The target was the acetolactate synthase small subunit from Gammaproteobacteria: MRRILSVLLENESGALSRVIGLFSQRGYNIESLTVAPTDDPTLSRMTIQTVGDEKVLEQIEKQLHKLVDVLRVSELGQGAHVRGKSCW

The starting binder was an antibody Fv, with its heavy and light chains each numbered sequentially: VH: QVQLQQSGAELARPGASVKLSCKASGYDTDDDSIQWLKQRPGQGLEWIGAINLDIGNSKFTQKFKDKATLTADKSSTTAYMQLSSLASEDSAVYYCARDDYDPDFRTYWGQGTTLTVSS VL: QAVVTQESALTTSPGETVTLTCRSSTGFGAENQDPNWVQEKPDHLFTGLIGGSRNRYPGVPARFSGSLIGDKAALIITGAQTEDEAIYFCALVTINGVVFGGGTKLTVL

The predicted pose of the binder on its target:
């Protein structure tokens, strides 16, 4: 199942490389990856299109948050659950 | 303290298959990946692919997509690589490697398994 | 597919600064990331040195540093020591895996 992650990260040397390495060296799929500026020039937003179920995506989010440059990870479209379930 | 123990040397004939193993020990973690590399004399290192021990997903360099198959047993923390349709160019030392979860991606290497393909 | 090129051999002396270089046929940039550096010592002892361009791994001596110089990546050993005699691989991490250079044999005499 195709999933889309939005990753907010600091513009530090090697930050992009560490995210890419996390995926390629752990067997995660990257179908596409784009990086765009944010309003804050020290921050970038990376959009990653990947394939996996909920367990795969949870693992990817957990691993991304271990990276020092990563400030926030969210799945695009995740907000739809708020109406039907508890919001945490 | 991660230790990677690889299986012993293999001798195979052209056209055969071989299954190499890599057991992780000495580290109580949710570590979920093992990488595989090839080193031929005078050829340096080639990255083959990686497998996630927890979910079983694998990824390969284009060169190895039809040569290697990666599997894993999470309960024994053992990864396996099967090489098929063996040829002389498959003779090499094969390494497994594992990254730690810290931000610096510290990599631990196995001792290597020598594969000899002889006609 | 990227091709990673390194010097085949370099010789230095204890106390000197030596620079090992790495060049990628596809360059370095957003999708072609700064390389990692890996040391191979005798008996197939592989040690990661530098990750994500300039980040030394834990336990790696401070004399090792990584940088980008023009269109090359560099591993700089400031004050080389005899135990630094080894083969040094440049490894380019890509979305499709890792590409290694041929390795540079460093001799310290």
């Amino acid at each position: 199942m195709r999933r889309i992650l939005s990753v907010l990260l600091e513009n530090e040397s090697g930050a992009l490389s560490r995210v890419i390495g996390l995926f390629s060296q752990r067997g995660y799929n990257i179908e596409s990856l784009t990086v765009a500026p944010t309003d804050d020039p020290t921050l970038s937003r990376m959009t990653i299109q990947t394939v996996g179920d909920e367990k795969v995506l949870e693992q990817i989010e957990k691993q991304l948050h271990k990276l020092v440059d990563v400030l926030r990870v969210s799945e695009l479209g995740q907000g739809a659950h708020v109406r039907g379930k508890s919001c945490w | 303290q991660v230790q990677l123990q690889q299986s012993g040397a293999e001798l195979a004939r052209p056209g055969a298959s071989v299954k190499l193993s890599c057991k992780a020990s000495g580290y109580d973690t949710d570590d979920d990946s093992i990488q595989w590399l090839k080193q031929r004399p005078g050829q340096g290192l080639e990255w083959i692919g990686a497998i996630n021990l927890d979910i079983g997903n694998s990824k390969f360099t284009q060169k190895f997509k039809d040569k290697a198959t990666l599997t894993a047993d999470k309960s024994s923390t053992t990864a396996y690589m099967q090489l098929s349709s063996l040829a002389s160019e498959d003779s090499a030392v094969y390494y497994c490697a594992r990254d730690d979860y810290d931000p610096d991606f510290r990599t631990y290497w196995g001792q290597g398994t020598t594969l000899t393909v002889s006609s | 597919q990227a091709v990673v090129t390194q010097e085949s051999a370099l010789t230095t002396s204890p106390g000197e600064t030596v620079t090992l270089t790495c060049r990628s046929s596809t360059g370095f940039g957003a999708e072609n990331q700064d390389p990692n550096w890996v040391q191979e010592k005798p008996d197939h002892l592989f040690t990661g040195l530098i990750g994500g361009s300039r980040n030394r791994y834990p336990g790696v001596p401070a004399r090792f540093s990584g940088s980008l110089i023009g269109d090359k990546a560099a591993l700089i050993i400031t004050g080389a020591q005899t135990e630094d005699e080894a083969i040094y691989f440049c490894a380019l991490v890509t979305i499709n895996g890792v590409v290694f250079g041929g390795g540079t044999k460093l001799t310290v005499l």

Every structure and every effect on binding described here was computed, not measured.

## Light Q33N and R54K

The first mutant, light Q33N with light R54K, was predicted to be neutral, so the starting sequence remained the working design. The shorter asparagine no longer reached target I20. The lysine stayed against target S13 without the arginine's hydrogen bond, but the backbone of light G52 bonded to that serine instead, perhaps compensating.

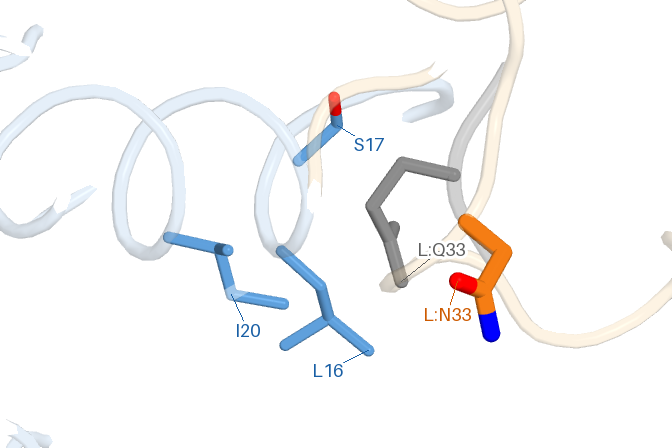
Light Q33N near target L16, S17 and I20, with the old side chain in gray, the new one in orange and target residues in blue. These views use one predicted model apiece and draw its polar contacts as dashes; the text follows the consensus of the predictions, so the two can differ.

## Light Q33F and V93P

Pairing light Q33F with light V93P left predicted binding about the same, and neither was kept. Phenylalanine lay against target I20 as glutamine had, while proline gave up the valine's contact with that residue and only grazed target G21 and S24.

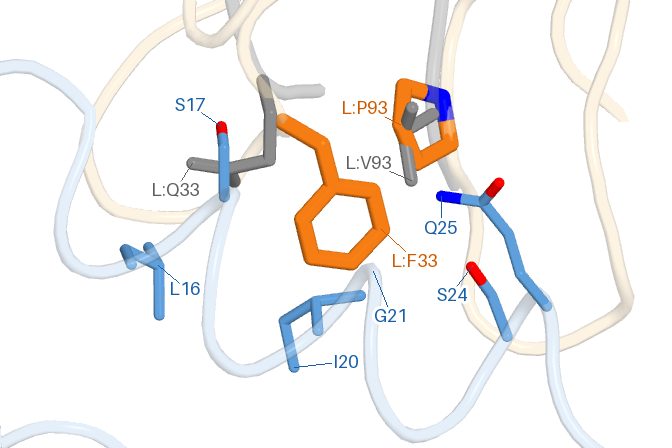
Light V93P and Q33F with target L16, S17, I20, G21, S24 and Q25.

## Heavy P103L and light V98I

Heavy P103L with light V98I was also predicted to be neutral and was set aside. The proline had only brushed target K66, and leucine found no lasting partner. Isoleucine preserved the valine's contact with target Q25. New polar contacts appeared, including a salt bridge from heavy D102 to target K66, without any clear benefit.

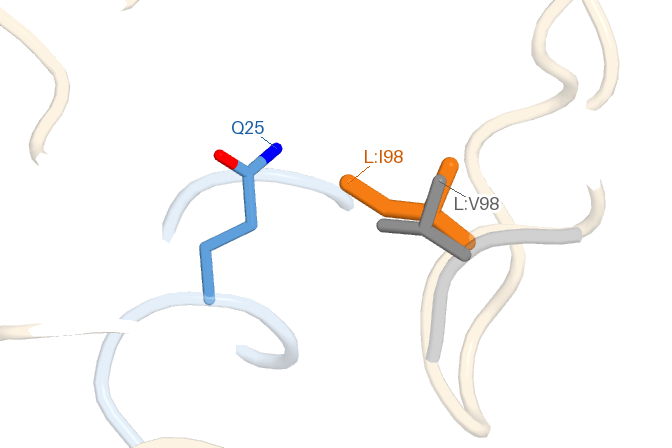
Light V98I beside target Q25.

## Light G97F

Light G97F gave neither a better nor a poorer predicted binder, and the glycine stayed. This CDR-L3 position merely skimmed target S24 with or without the ring. Heavy K59 gained hydrogen bonds to the target backbone while light T94 lost its bond to target S24, possibly an even trade.

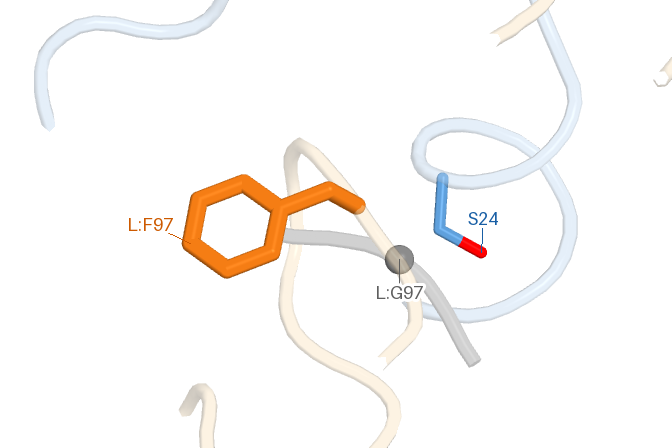
Light G97F beside target S24.

## Heavy N57Q and light D34F

Heavy N57Q with light D34F was predicted to stabilize the complex, and this mutant became the working design. Both original residues had made only glancing contact. In CDR-H2, the longer glutamine reached target N29 and hydrogen-bonded to the backbone of target V51. In CDR-L1, phenylalanine settled against target L16, S17 and I20, a largely nonpolar helical patch that plausibly suited a ring better than a carboxylate. Because the substitutions came together, neither could take sole credit.

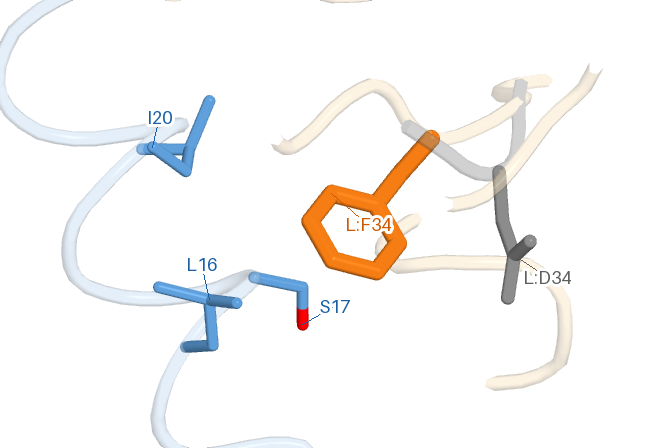
Light D34F with target L16, S17 and I20, the old binder superimposed on the new pose.

## Heavy Q57N and F105G

The next mutant combined the reversion heavy Q57N with heavy F105G. It was predicted to be neutral and was not adopted. Asparagine exchanged the glutamine's contacts for a bond to the backbone of target G27 and contact with target Y28. Glycine lost the ring's contact with target R18, but neighboring CDR-H3 residues picked up target G21 and V68, which may have covered the loss.

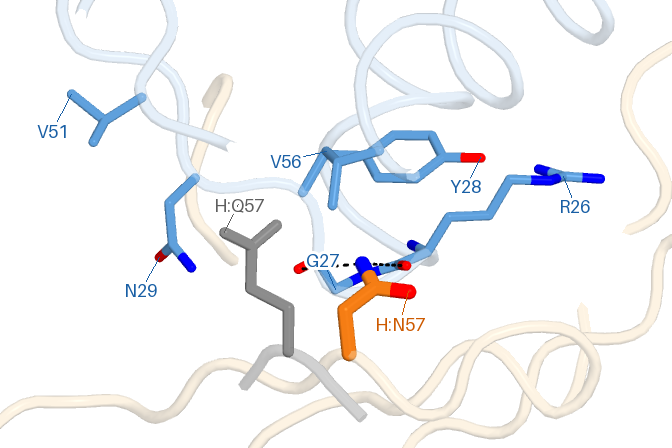
Heavy Q57N among target R26, G27, Y28, N29, V51 and V56.

## Light N96R

Light N96R made little difference to predicted binding, so the working design stood. The asparagine had hydrogen-bonded to the backbone of target I30, whereas arginine only brushed target I30 and E31, forming no salt bridge with the glutamate. That hydrogen bond appeared dispensable.

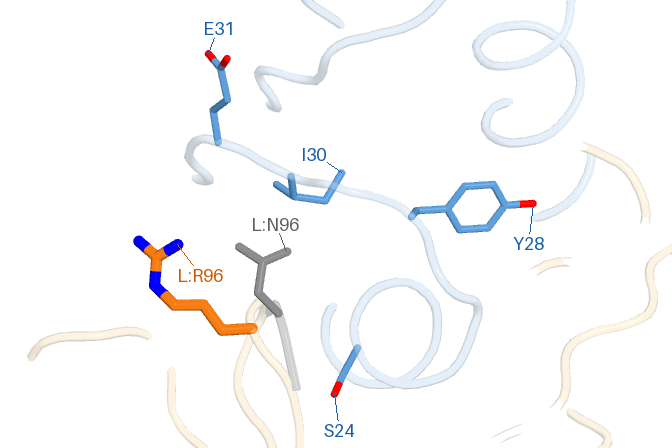
Light N96R near target S24, Y28, I30 and E31.

## Heavy A50E and S58Q

Heavy A50E with heavy S58Q was predicted to be strongly deleterious and was discarded. The alanine had sat against target R26, and the serine's backbone had bonded to target N29. The mutant could not be placed reliably on the target, so its contacts were unknown. Glutamate near arginine might sound attractive, but a larger, charged group may not have fitted the alanine's space. The glutamine could also have contributed.

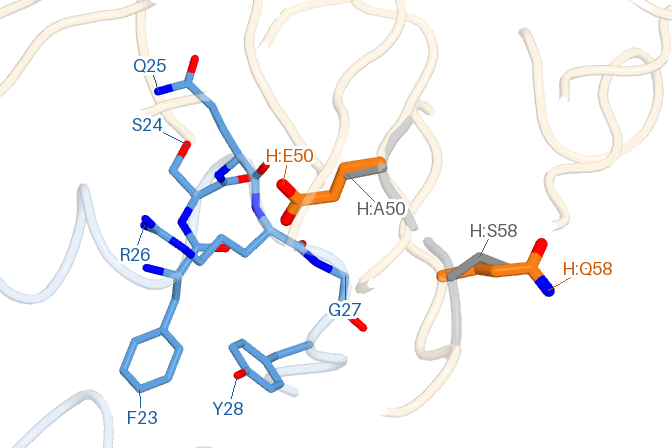
Heavy A50E and S58Q, overlaid on the earlier design's pose, with target residues F23 through Y28.

## Heavy D30S

On its own, heavy D30S was predicted to be neutral, and the aspartate was retained. Both side chains lay at the fringe of target Q59 and K62, so in this pose the negative charge seemed to contribute little.

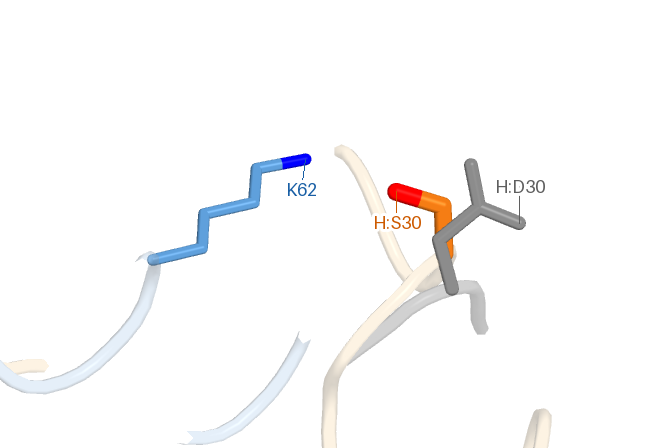
Heavy D30S beside target K62.

## Heavy Y101S and light N55Y

Heavy Y101S with light N55Y yielded a comparable predicted binder, which was not carried forward. Heavy Y101 had rested against target L22, Q63, K66 and L67 and bonded to the Q63 backbone. Serine surrendered nearly all of that, and light position 55 made no lasting contact either way. CDR-H2 gained contacts with target K55 and V56, but these did not clearly explain why so large a loss was tolerated.

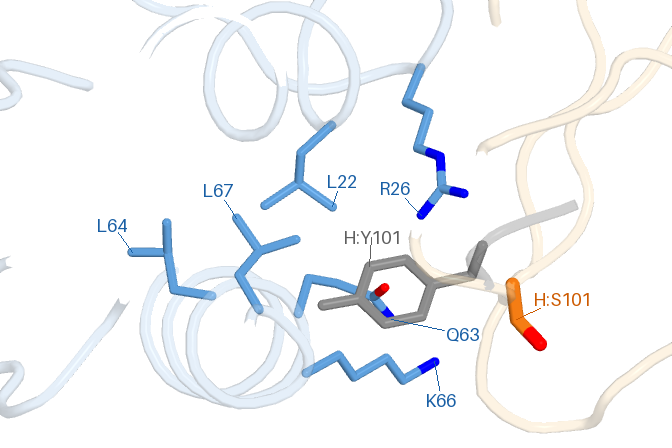
Heavy Y101S with target L22, R26, Q63, L64, K66 and L67.

## Heavy Q35T and D99R

Together, heavy Q35T and D99R were predicted to destabilize the complex, and both were dropped. The glutamine and aspartate had each hydrogen-bonded to target Q25, and their replacements still touched it but made neither bond. Leaving that amide without its partners may have been costly. So might placing a positive charge near target R26, even though the new arginine's backbone bonded to it.

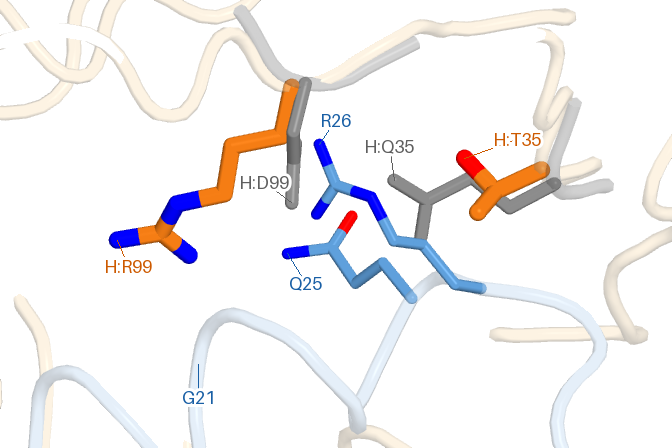
Heavy D99R and Q35T around target G21, Q25 and R26.

## Heavy F105N and light V93T

Heavy F105N with light V93T was a poorer predicted binder, leaving the working design unchanged. Asparagine kept little of the ring's contact with target R18, while threonine met target I20 more closely than valine had. Since glycine had been tolerated at heavy 105 in another pairing, losing the ring seemed an incomplete explanation. A hydroxyl beside the nonpolar target I20 may have been part of the cost.

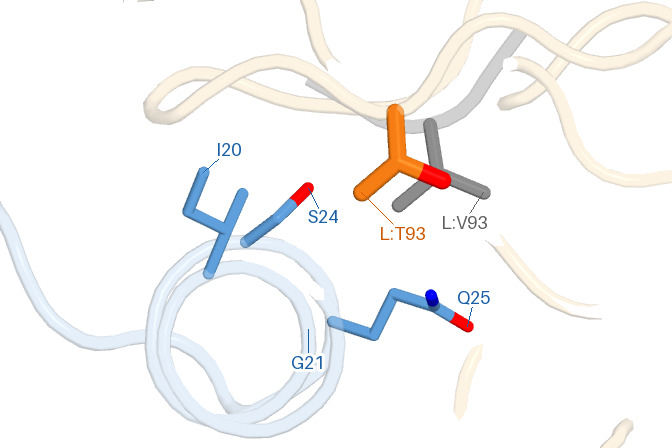
Light V93T with target I20, G21, S24 and Q25.

## Heavy F105L and light F34W

The combination of heavy F105L and light F34W was predicted to be deleterious and was not kept. Leucine lost touch with target R18. Tryptophan only skimmed target S17, where phenylalanine had covered L16, S17 and I20, suggesting that the larger ring fitted that patch poorly. The hydrogen bond from heavy Q35 to target Q25 also disappeared, and either substitution could have been responsible.

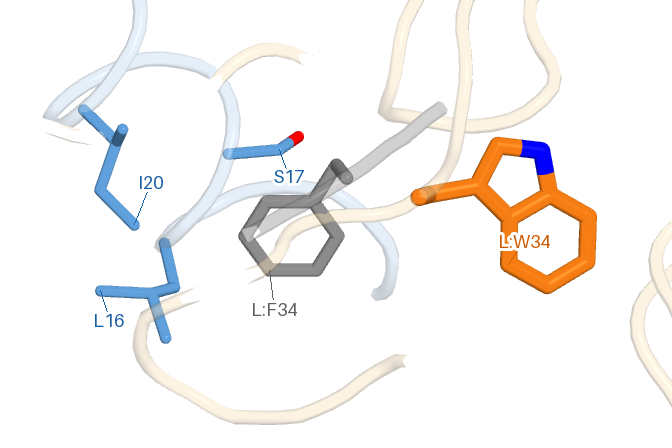
Light F34W near target L16, S17 and I20.

## Heavy D100G

Heavy D100G had essentially no predicted effect and was left behind. Aspartate and glycine alike made only marginal contact with target R26. Neighboring heavy D99 lost its hydrogen bond to target Q25, which suggested that this particular bond was not essential.

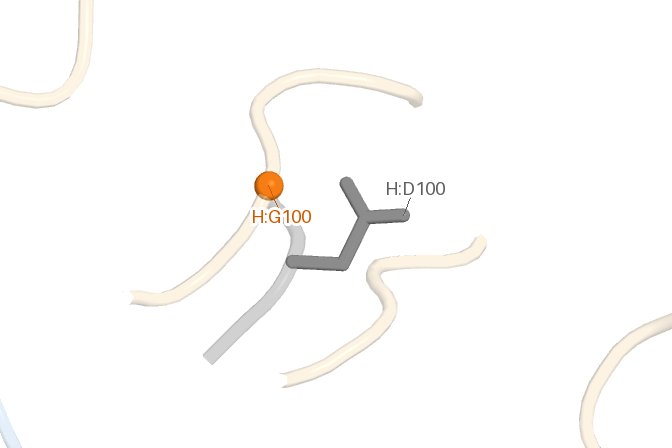
Heavy D100G, with no target residue close enough to be drawn.

## Light V93I and N96W

Light V93I with light N96W produced a better predicted binder, which became the working design. Isoleucine rested against target I20, which valine had only grazed in the preceding design. Tryptophan gave up the bond to the backbone of target I30 and made little contact of its own. Extra nonpolar surface against target I20 was a plausible reason for the gain, but the substitutions were not separated, and heavy D30 and D31 also gained hydrogen bonds to target Q63 and Y28, respectively.

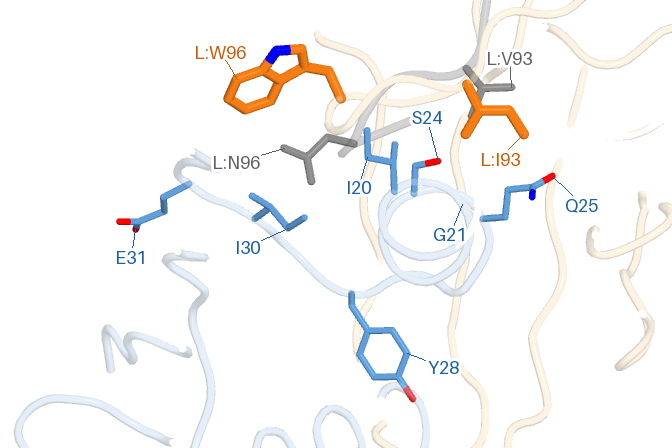
Light V93I and N96W with target residues including I20, S24, I30 and E31.

## Heavy N52D and light G29Y

Heavy N52D with light G29Y was predicted to destabilize the complex and was rejected. The asparagine had bonded to target Y28 and the backbone of target R26. Aspartate kept a bond to Y28 and added one to target Q59 but lost the backbone bond, probably because a carboxylate has no hydrogen to donate. Heavy D30 also lost its links to target Q59, Q63 and K66. Light position 29 had no stable contact before or after, though an indirect effect remained possible.

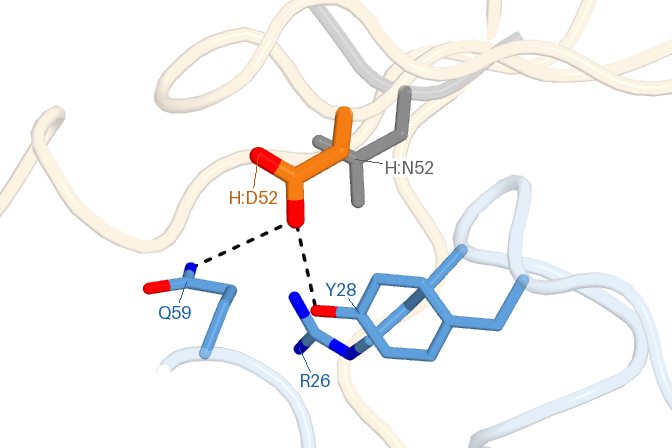
Heavy N52D with target R26, Y28 and Q59.

## Heavy D32H

The single substitution heavy D32H was predicted to be beneficial and entered the working design. Neither residue held any lasting contact with the target, and the only gain was a hydrogen bond from heavy Q57 to target N29. The contacts therefore explained little. Removing one charge from a run of aspartates might have helped CDR-H1 settle, but that was conjecture.

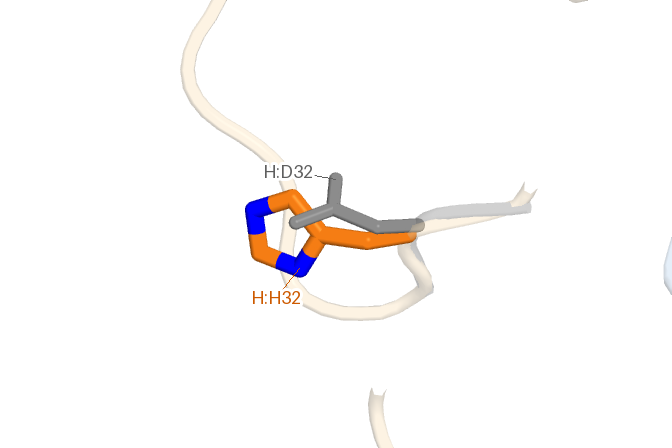
Heavy D32H, with no target residue near enough to appear.

## Heavy S33G and D100V

Heavy S33G with heavy D100V was a far poorer predicted binder, so the working design stayed as it was. Serine had leaned against target R26, whereas glycine and the new valine only brushed it, and heavy D100 had held no steady contact. Heavy D99 exchanged its salt bridge with target R26 for a bond to target Q25, and heavy F105 lost target L22. A weakened grip on the arginine was a likely cause, although neither substitution was tested alone.

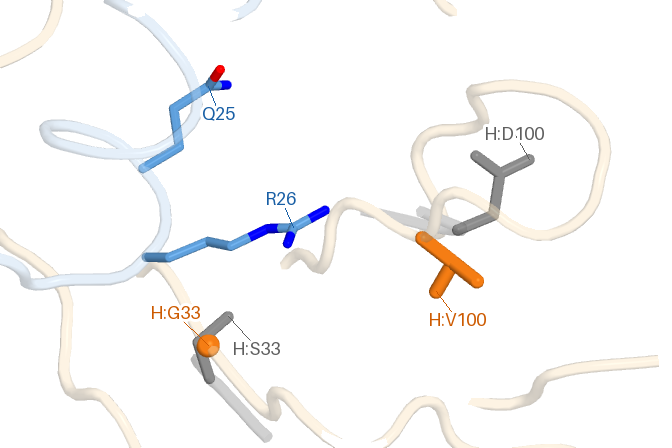
Heavy S33G and D100V beside target Q25 and R26.

## The final design and the target's preferences

The best design overall carried heavy D32H and N57Q with light D34F, V93I and N96W. It was a far better predicted binder than the start, with a confidently modelled interface.

Its sequence was: VH: QVQLQQSGAELARPGASVKLSCKASGYDTDDHSIQWLKQRPGQGLEWIGAINLDIGQSKFTQKFKDKATLTADKSSTTAYMQLSSLASEDSAVYYCARDDYDPDFRTYWGQGTTLTVSS VL: QAVVTQESALTTSPGETVTLTCRSSTGFGAENQFPNWVQEKPDHLFTGLIGGSRNRYPGVPARFSGSLIGDKAALIITGAQTEDEAIYFCALITIWGVVFGGGTKLTVL

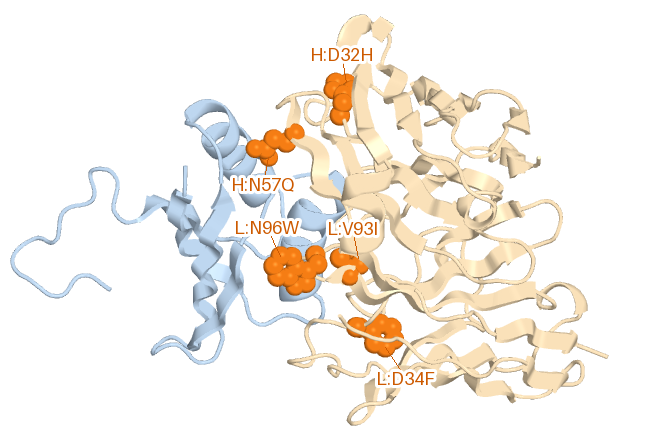
The whole final complex, with the target in pale blue, the binder in pale orange and side chains that differ from the start as orange spheres.

The predictions favored a binder that surrounded target Q25, R26 and Y28. Acidic heavy D31 and D99 formed salt bridges with the arginine, while heavy S33, Y101 and F105 lay against it. Amides suited heavy 35, beside target Q25, and heavy 52, which bonded to target Y28 and the R26 backbone. Farther out, heavy Q57 bonded to target N29, nonpolar heavy I55 covered target Y28 and V56, and acidic heavy D30 and D104 met target K62 and K66, and R18, respectively. Not every contact seemed necessary, since heavy D30, Y101 and F105 had each been replaced in a neutral mutant of an earlier design.

On the light chain, the predictions favored nonpolar side chains facing target I20, supplied by light I93 and I95, with the light T94 backbone bonded to target S24. Phenylalanine was the favored choice at light 34, although its contacts did not persist in the final model.

The substitutions to avoid were all seen in pairs, so each warning was tentative. The predictions went against a large charged residue at heavy 50, a positive charge at heavy 99, loss of the amides at heavy 35 and 52, glycine at heavy 33 with valine at heavy 100, a polar group at light 93 and an oversized ring at light 34. The two largest predicted losses both involved changing a small residue that sat against target R26.